An arginine on an exposed strand marks this site on the NmrA-like domain-containing protein of Fusarium falciforme. An 81-residue minibinder forms a salt bridge to it, pairs its third strand with that strand, and rests its first helix on a neighbouring target helix. All structures and outcomes here are computed predictions, not measurements.

Target sequence: MIYIDHRIVGDGNQKFGLIDLADIGKYVAQIVSDPRTLNKRVFAYTEALSMNEMWDTMAKASGETPAKDYISEAEVNQVIKETRQRLDASPKPVTHPDNIMDIANYNMGQYRISWCIRGDNTPEYADYLGYVDFWNLFPNFPRGRSLTEFYQYVLGNDLSDLPGYPYTAAGVRK

Starting binder: MATDEEVFEALADAFEALVEAAAEVLGSDDPRVELVVNVDGQPYRVYVARSEDLLDDLDDDDPAYEIVLGDGLSILVKRES

Here is the predicted structure of the unmutated complex.
């Protein structure tokens, strides 16, 4: 079962890197063909946006203004805590089917705190960690599809034929 | 050595697998997907996982390319001998 909580985490202003799954192959191809990247960690992204910016992008593309719904950092941390406690108390192995939903919620909570609160998935944090920024190596490389372009494509097409949606790709797969 | 276009086309041939791996690693406890991509007769071993779950397994002697993607995935590419 794939299930995505669409609520905006925290104040919604922490940026994180985004990349369209359809473009991953071309970024990887550029990286592996250049000897400067050998044995380096390269941070690759098309753009960095916050959840508020992603929401505003969608609203502009659709012409609608859907209500924003928020979940606080404290509430996300509570989900992490409760799922961890249930997993630690379970007499069954972590891989058991009864634990799948708690594992998914625990991991999703960690992801939401990491990206949407701490800023762990940003060009700035990647630089702090010593990663090489893709755009510093390849400033003239053609950018992948922006979130705006992706939404314009989605609004003109049937979503059933598309690979995962970049903003909402995360979730438990059945 | 293969050109950028040839490497891109070979990786695009594995695109569906990469999309499936991305979806699975974000929803799993210990997700790691491994596949082999042939580029002009040269095999490459590719590992895909969440950034925090990948990469402590690197053999220090094997040359590799590591890509940290902005959506929380990491890709490790090794040339297969």
């Amino acid at each position: 079962m794939i299930y995505i909580d669409h609520r905006i985490v925290g104040d919604g202003n922490q940026k994180f890197g985004l990349i369209d799954l359809a473009d991953i192959g071309k970024y990887v191809a550029q990286i592996v063909s250049d000897p400067r990247t050998l044995n380096k960690r390269v941070f690759a992204y098309t753009e960095a946006l916050s959840m508020n910016e992603m929401w505003d992008t969608m609203a502009k593309a659709s012409g609608e203004t859907p209500a924003k719904d928020y979940i606080s950092e404290a509430e996300v941390n509570q989900v992490i805590k409760e799922t961890r406690q249930r997993l630690d108390a379970s007499p069954k192995p972590v891989t058991h089917p009864d634990n799948i939903m708690d594992i998914a919620n625990y991991n999703m909570g960690q992801y939401r705190i990491s990206w949407c609160i701490r800023g762990d998935n940003t060009p700035e944090y990647a630089d702090y960690l010593g990663y090489v920024d893709f755009w510093n190596l390849f400033p003239n490389f053609p950018r992948g599809r922006s979130l705006t372009e992706f939404y314009q494509y989605v609004l003109g097409n049937d979503l059933s034929d598309l690979p995962g949606y970049p903003y909402t790709a995360a979730g438990v797969r059945k | 050595m293969a050109t950028d276009e040839e490497v891109f086309e070979a990786l695009a041939d594995a695109f569906e697998a990469l999309v499936e791996a991305a979806a699975e690693v974000l929803g799993s406890d210990d997700p790691r997907v491994e596949l082999v991509v042939n580029v002009d007769g040269q095999p490459y071993r590719v590992y895909v996982a969440r950034s925090e779950d990948l990469l402590d397994d690197l053999d220090d002697d094997d040359p590799a390319y590591e890509i940290v993607l902005g959506d929380g995935l990491s890709i490790l590419v090794k040339r297969e001998s």

Each mutant is built on and compared with the current lead, initially the starting binder. Replacements are always in the binder.

## Mutant 1

Binder V7 grazes target A29 and V32, while the binder's G70 backbone hydrogen-bonds to target A44 and N121. What is the predicted verdict on V7I with G70D: tighter, looser or the same binding?

Far looser. No reliable complex emerges. Aspartate may crowd the end of the paired strand, though its effect is not isolated.

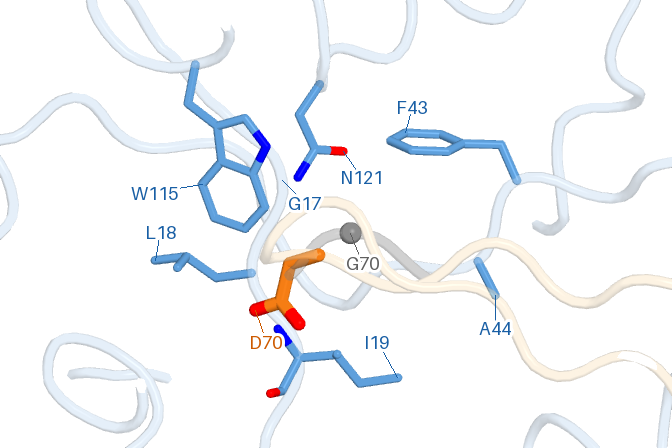
G70D laid onto the earlier pose near target I19, A44 and N121, with the old residue gray, the new orange and the target's blue. Each close-up shows one of several predicted models, with close polar atoms joined by dashes; the description keeps to bonds found in a majority of the models.

## Mutant 2

Binder V68 pairs with the backbone of target V42 and A44 and contacts F43 and Y131; binder G72 skims target W115 and N121. Would V68D with G72P likely compromise the hold?

Yes, likely severely. The binder cannot be placed with confidence, perhaps because aspartate suits the aromatic patch poorly or proline distorts the fourth strand.

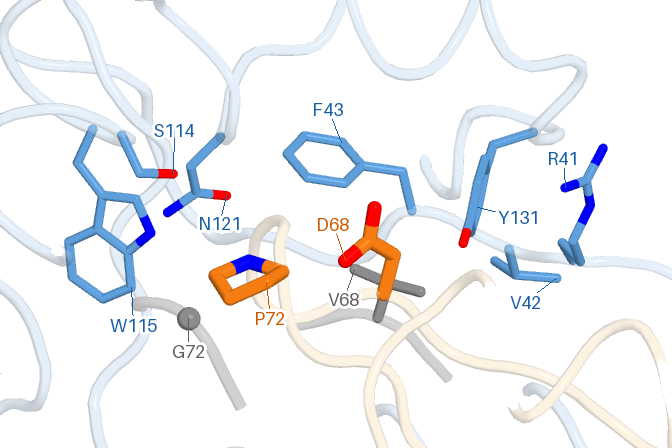
V68D and G72P near target F43, W115 and Y131.

## Mutant 3

Y65, on the binder's third strand, lies against target V32, T37 and L38. Is Y65R deleterious to binding?

No; it is predicted to be advantageous and is kept. Arginine retains those contacts, reaches target I31, and hydrogen-bonds to T37 and the D34 backbone. Its long stem and polar tip probably suit this mixed surface.

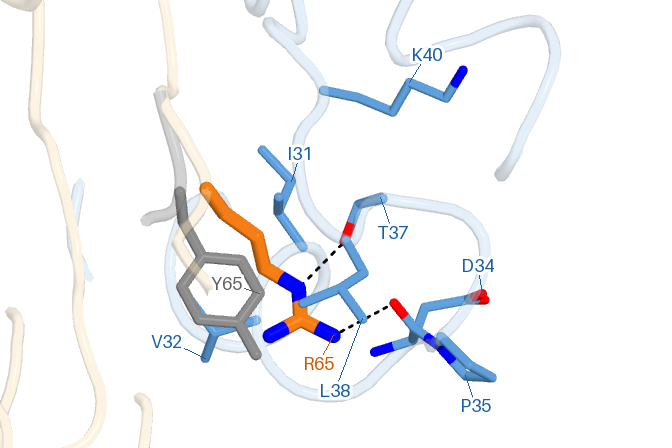
Y65R among target V32, D34, T37 and L38.

## Mutant 4

Binder loop residue G27 brushes target Y165. If you tried G27K, what outcome for binding would you anticipate?

A predicted decline. Lysine finds no lasting partner, and the loop may need glycine's flexibility.

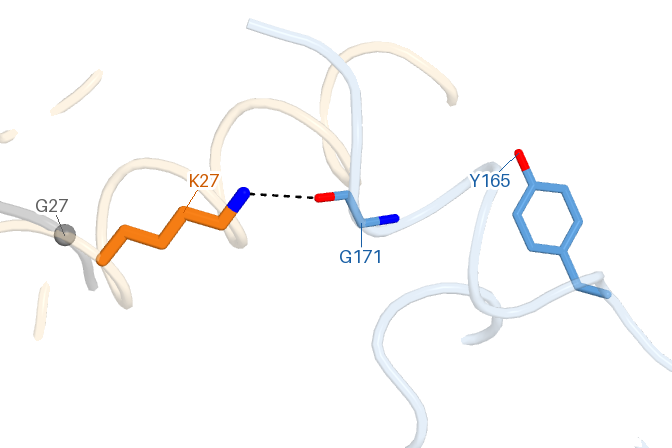
G27K near target Y165 and G171.

## Mutant 5

In the binder's loops, D29 grazes target I103 and N107, while A64 and G70 make backbone hydrogen bonds, the former to target N39, the latter to A44 and N121. Will the target be bound less tightly after D29E, A64S and G70A?

Yes, less tightly, by prediction. The backbone bonds persist, glutamate meets target V94, and the new alanine meets G17, L18 and Y45, but binder F15 loses target A29. The contacts single out no culprit.

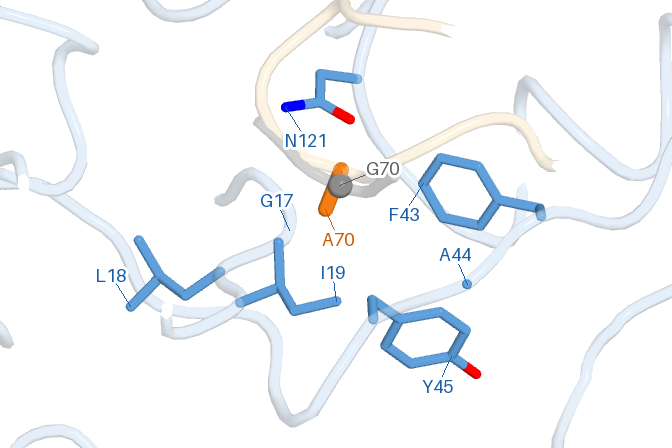
G70A beside target G17, L18 and Y45.

## Mutant 6

F15, on the binder's first helix, rests on target G25, V28 and A29. Is binding tighter, looser or the same with F15Y?

Looser, as modelled. Tyrosine sits against target A22 and G25 instead, suggesting that its hydroxyl fits the nonpolar patch poorly.

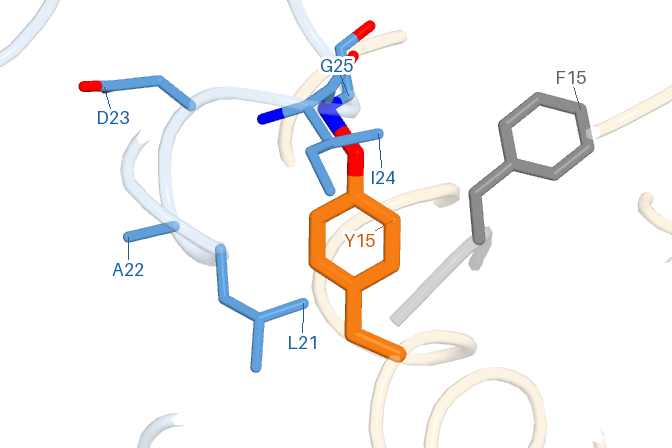
F15Y near target A22 and G25, with the old binder laid onto the new pose.

## Mutant 7

Binder R65 hydrogen-bonds to target D34 and T37, and its strand neighbour I67 contacts target V28 and I31. Would R65H with I67Y likely compromise the hold?

Yes, the expected loss is large, and no dependable pose remains. Histidine may fall short of arginine's partners, and tyrosine may overfill isoleucine's space.

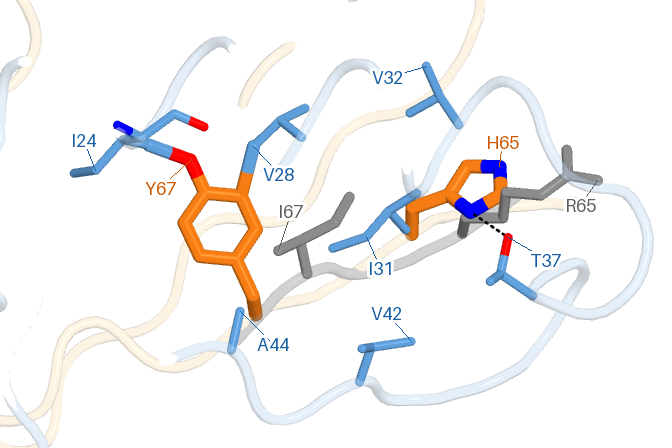
R65H and I67Y near target V28, I31 and T37.

## Mutant 8

A12, on the binder's first helix, has no consistent target contact. Is A12E deleterious to binding?

Yes, it is predicted to be. Glutamate gains no partner, while binder F15 loses target G25 and A29, hinting that the helix sits less snugly.

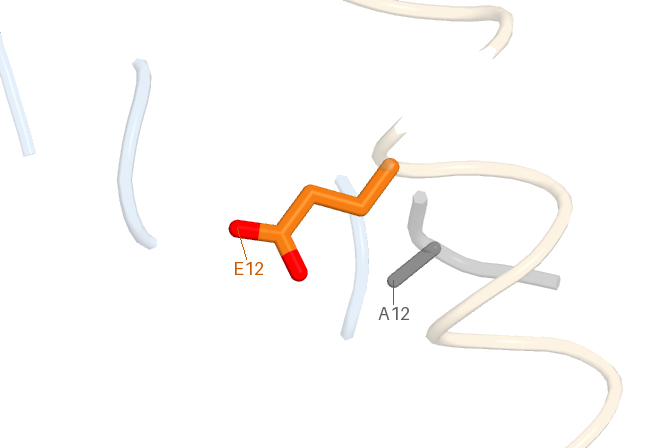
A12E, with the old binder laid onto the new pose and no target residue close enough to draw.

## Mutant 9

Binder A23 lacks a steady partner, binder A64 bonds to target N39, and binder D71 skims a patch around target I19. What would you anticipate from A23L, A64S and D71N?

A predicted improvement, so all three are kept. Leucine reaches from the first helix to target L21, asparagine settles against I19, and serine preserves the backbone bonds. Added nonpolar burial may help, but no replacement earns sole credit.

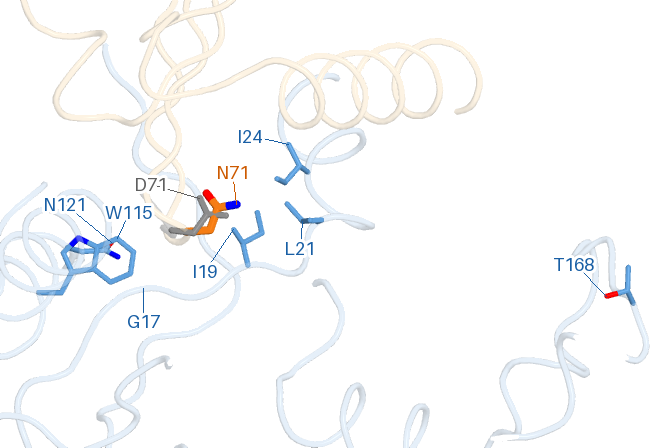
D71N near target I19, W115 and N121.

## Mutant 10

Binder F15 contacts target G25, V28 and V32, the last shared with binder V77; binder G70 bonds to target A44 and N121. Will the target be bound less tightly after F15Y, G70F and V77N?

Yes, far less tightly, by prediction. No credible complex forms. F15Y is already unfavorable alone, and bulk at 70 or polarity at 77 may compound it.

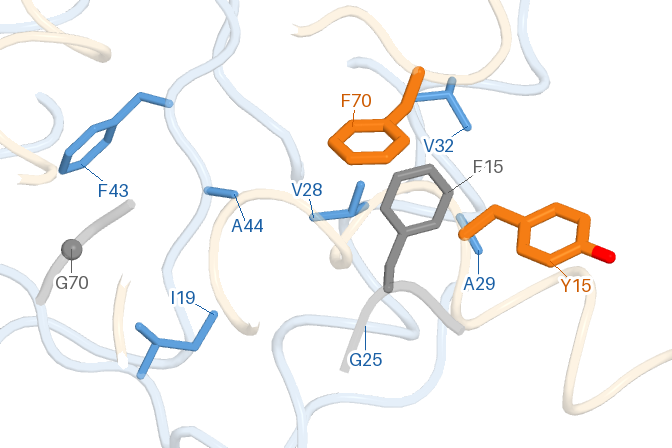
G70F and F15Y laid onto the earlier pose near target I19, V28 and F43.

## Mutant 11

Binder loop residue D62 lightly touches target N39. What is your verdict on D62E: tighter, looser or the same?

Looser, as computed. Glutamate touches that residue just as lightly, so the contacts offer no explanation.

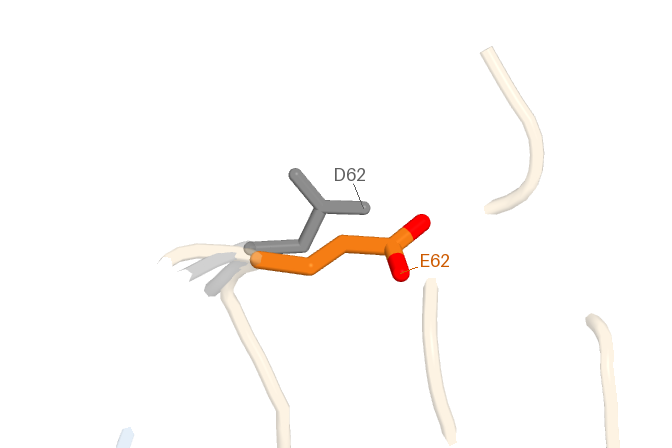
D62E, with no target residue close enough to draw.

## Mutant 12

E16, on the binder's first helix, grazes target A22 and G25; binder G70 bonds to target A44 and N121. Would E16Q with G70A likely compromise the hold?

Unlikely; the modelled hold tightens greatly, and both are kept. Glutamine lies against target A22 and G25 and hydrogen-bonds to the backbone of L21, I24 and G25. Alanine keeps its backbone bonds and nestles among target G17, L18, I19, F43 and Y45. Both plausibly contribute, though mutant 5 shows that G70A guarantees no gain.

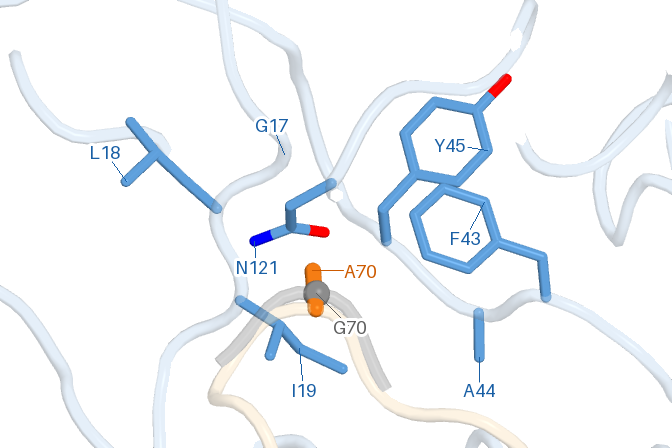
G70A among target G17, L18, I19, F43 and Y45.

## Mutant 13

Binder A12 now touches target K26, binder I67 touches target V28 and I31, and binder L69 touches target I24. Are A12V, I67V and L69F together deleterious?

No, they are predicted to be about neutral and are not kept. Phenylalanine adds target I19, Y27, V28 and A44, and valine 12 adds target A29, but valine 67 loses target V28. Gains and losses may cancel.

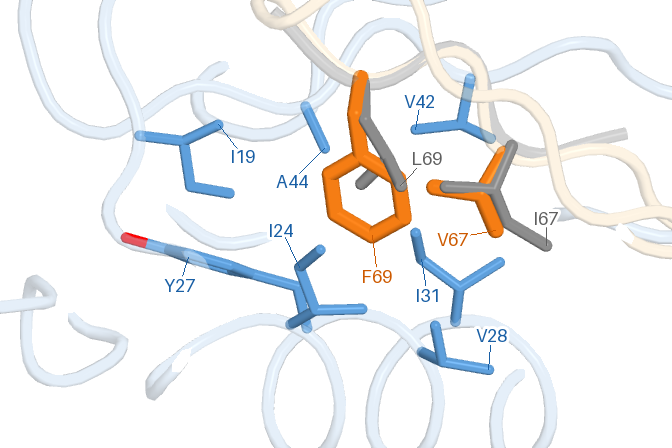
L69F and I67V near target I24, Y27, V28 and I31.

## Mutant 14

In the binder's loop, L58 has no stable partner and P63 leans on target L38. What would you anticipate from L58Q with P63M?

Essentially no change in predicted binding, so the current lead stays. Glutamine remains unengaged and methionine keeps proline's contact, suggesting a tolerant loop.

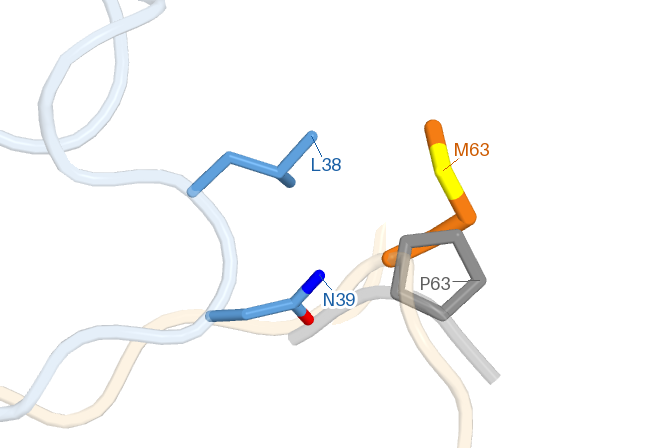
P63M beside target L38 and N39.

## Mutant 15

Binder L11 and A12 rest on target A29 and K26, respectively. Will the target be bound less tightly after L11S and A12L?

Yes, that is the prediction. Neither new residue holds a contact, and binder F8 loses target A29, Q30 and F141. Binder F15 and L18 gain contacts, apparently too little to compensate.

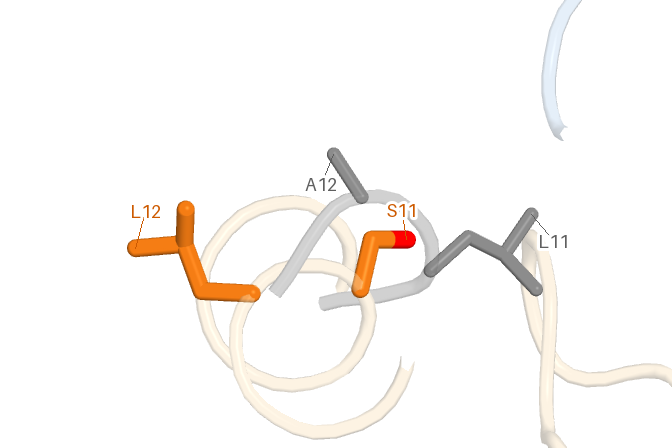
A12L and L11S, with the old binder laid onto the new pose and no target residue close enough to draw.

## Mutant 16

Binder Q16 bonds to the target helix's backbone, and binder A70 sits in the pocket lined by target L18, F43 and Y45. Is binding tighter, looser or the same with Q16L and A70V?

Far looser, as modelled. The pose shifts, leaving both residues only glancing contacts. Leucine cannot make glutamine's hydrogen bonds, and branched valine is probably too wide.

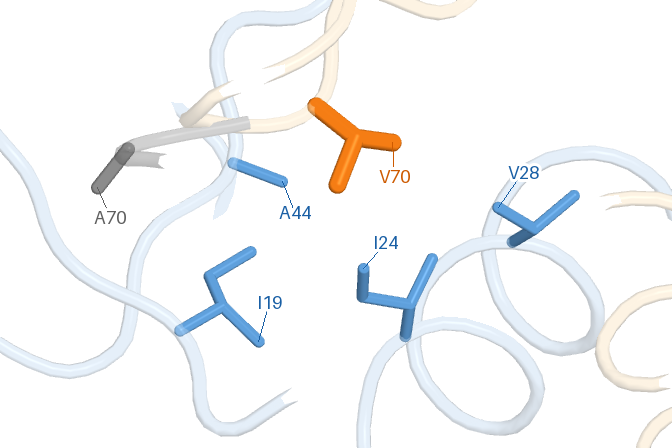
A70V near target I19 and A44, with the old binder laid onto the new pose.

## Mutant 17

L54, on the binder's second helix, has no lasting target contact; I75, on its fourth strand, brushes target V28. Would L54D with I75L likely compromise the hold?

Unlikely; the hold is expected to tighten, and both are kept. Leucine settles against target V28, aspartate stays unengaged, and binder E52 switches its hydrogen bond from target Y111 to Y131. Closer packing may help, though neither replacement is tested alone.

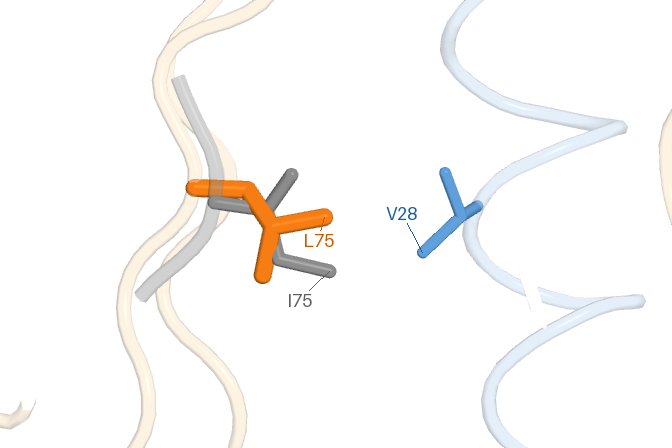
I75L beside target V28.

## Mutant 18

Binder A12 touches target K26, and binder A70 occupies its pocket while bonding to target A44 and N121. Is A12R with A70D deleterious?

Yes, strongly so, by prediction. Arginine contacts target G25 and K26. Aspartate bonds to the backbone of target L18 and I19 but loses A44, F43 and Y45. Burying a charge and breaking a strand bond may outweigh the gains.

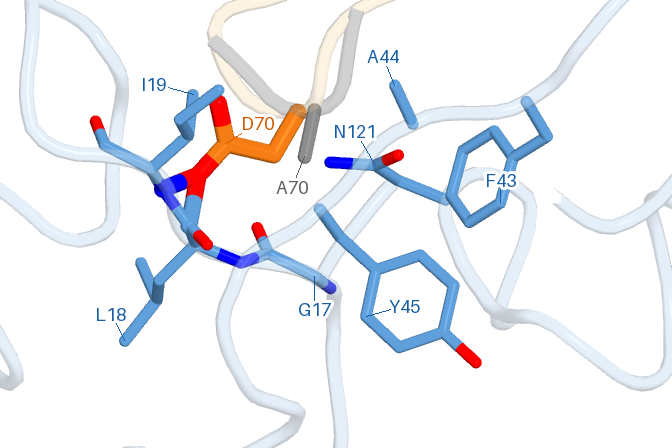
A70D among target L18, I19, A44 and N121.

## The resulting design

The best design is mutant 17, carrying E16Q, A23L, L54D, A64S, Y65R, G70A, D71N and I75L. It is predicted to bind far better than the start, with a confidently modelled interface.

Final binder: MATDEEVFEALADAFQALVEAALEVLGSDDPRVELVVNVDGQPYRVYVARSEDDLDDLDDDDPSREIVLANGLSLLVKRES

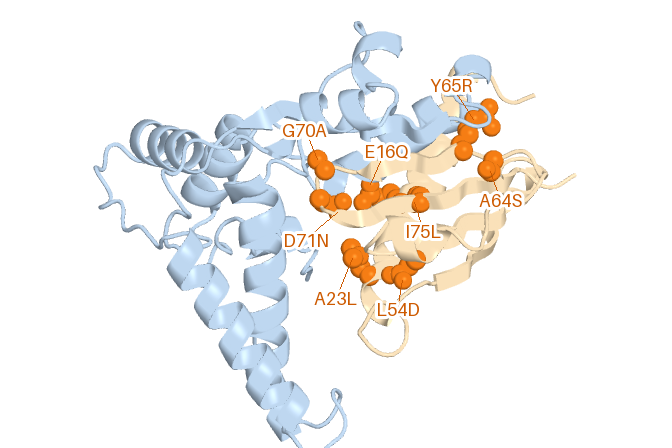
The final complex, with the target pale blue, the binder pale orange and side chains that differ from the start as orange spheres.

The predictions favor a binder whose residues 64 to 70 pair with the target backbone from N39 to A44. Along that stretch they favor arginine at 65 for hydrogen bonds, glutamate at 66 opposite target R41, nonpolar side chains at 67 to 69, and a small alanine at 70. Against the target helix, they favor hydrophobic binder residues at 8, 11, 15, 19, 23, 75 and 77, with glutamine at 16 reaching the backbone.

They disfavor tyrosine at 15, glutamate at 12 or 62, and lysine at 27. Judging only from combined replacements, they also disfavor anything larger than alanine at 70, tyrosine at 67, and polar residues at the hydrophobic positions 11, 68 and 77.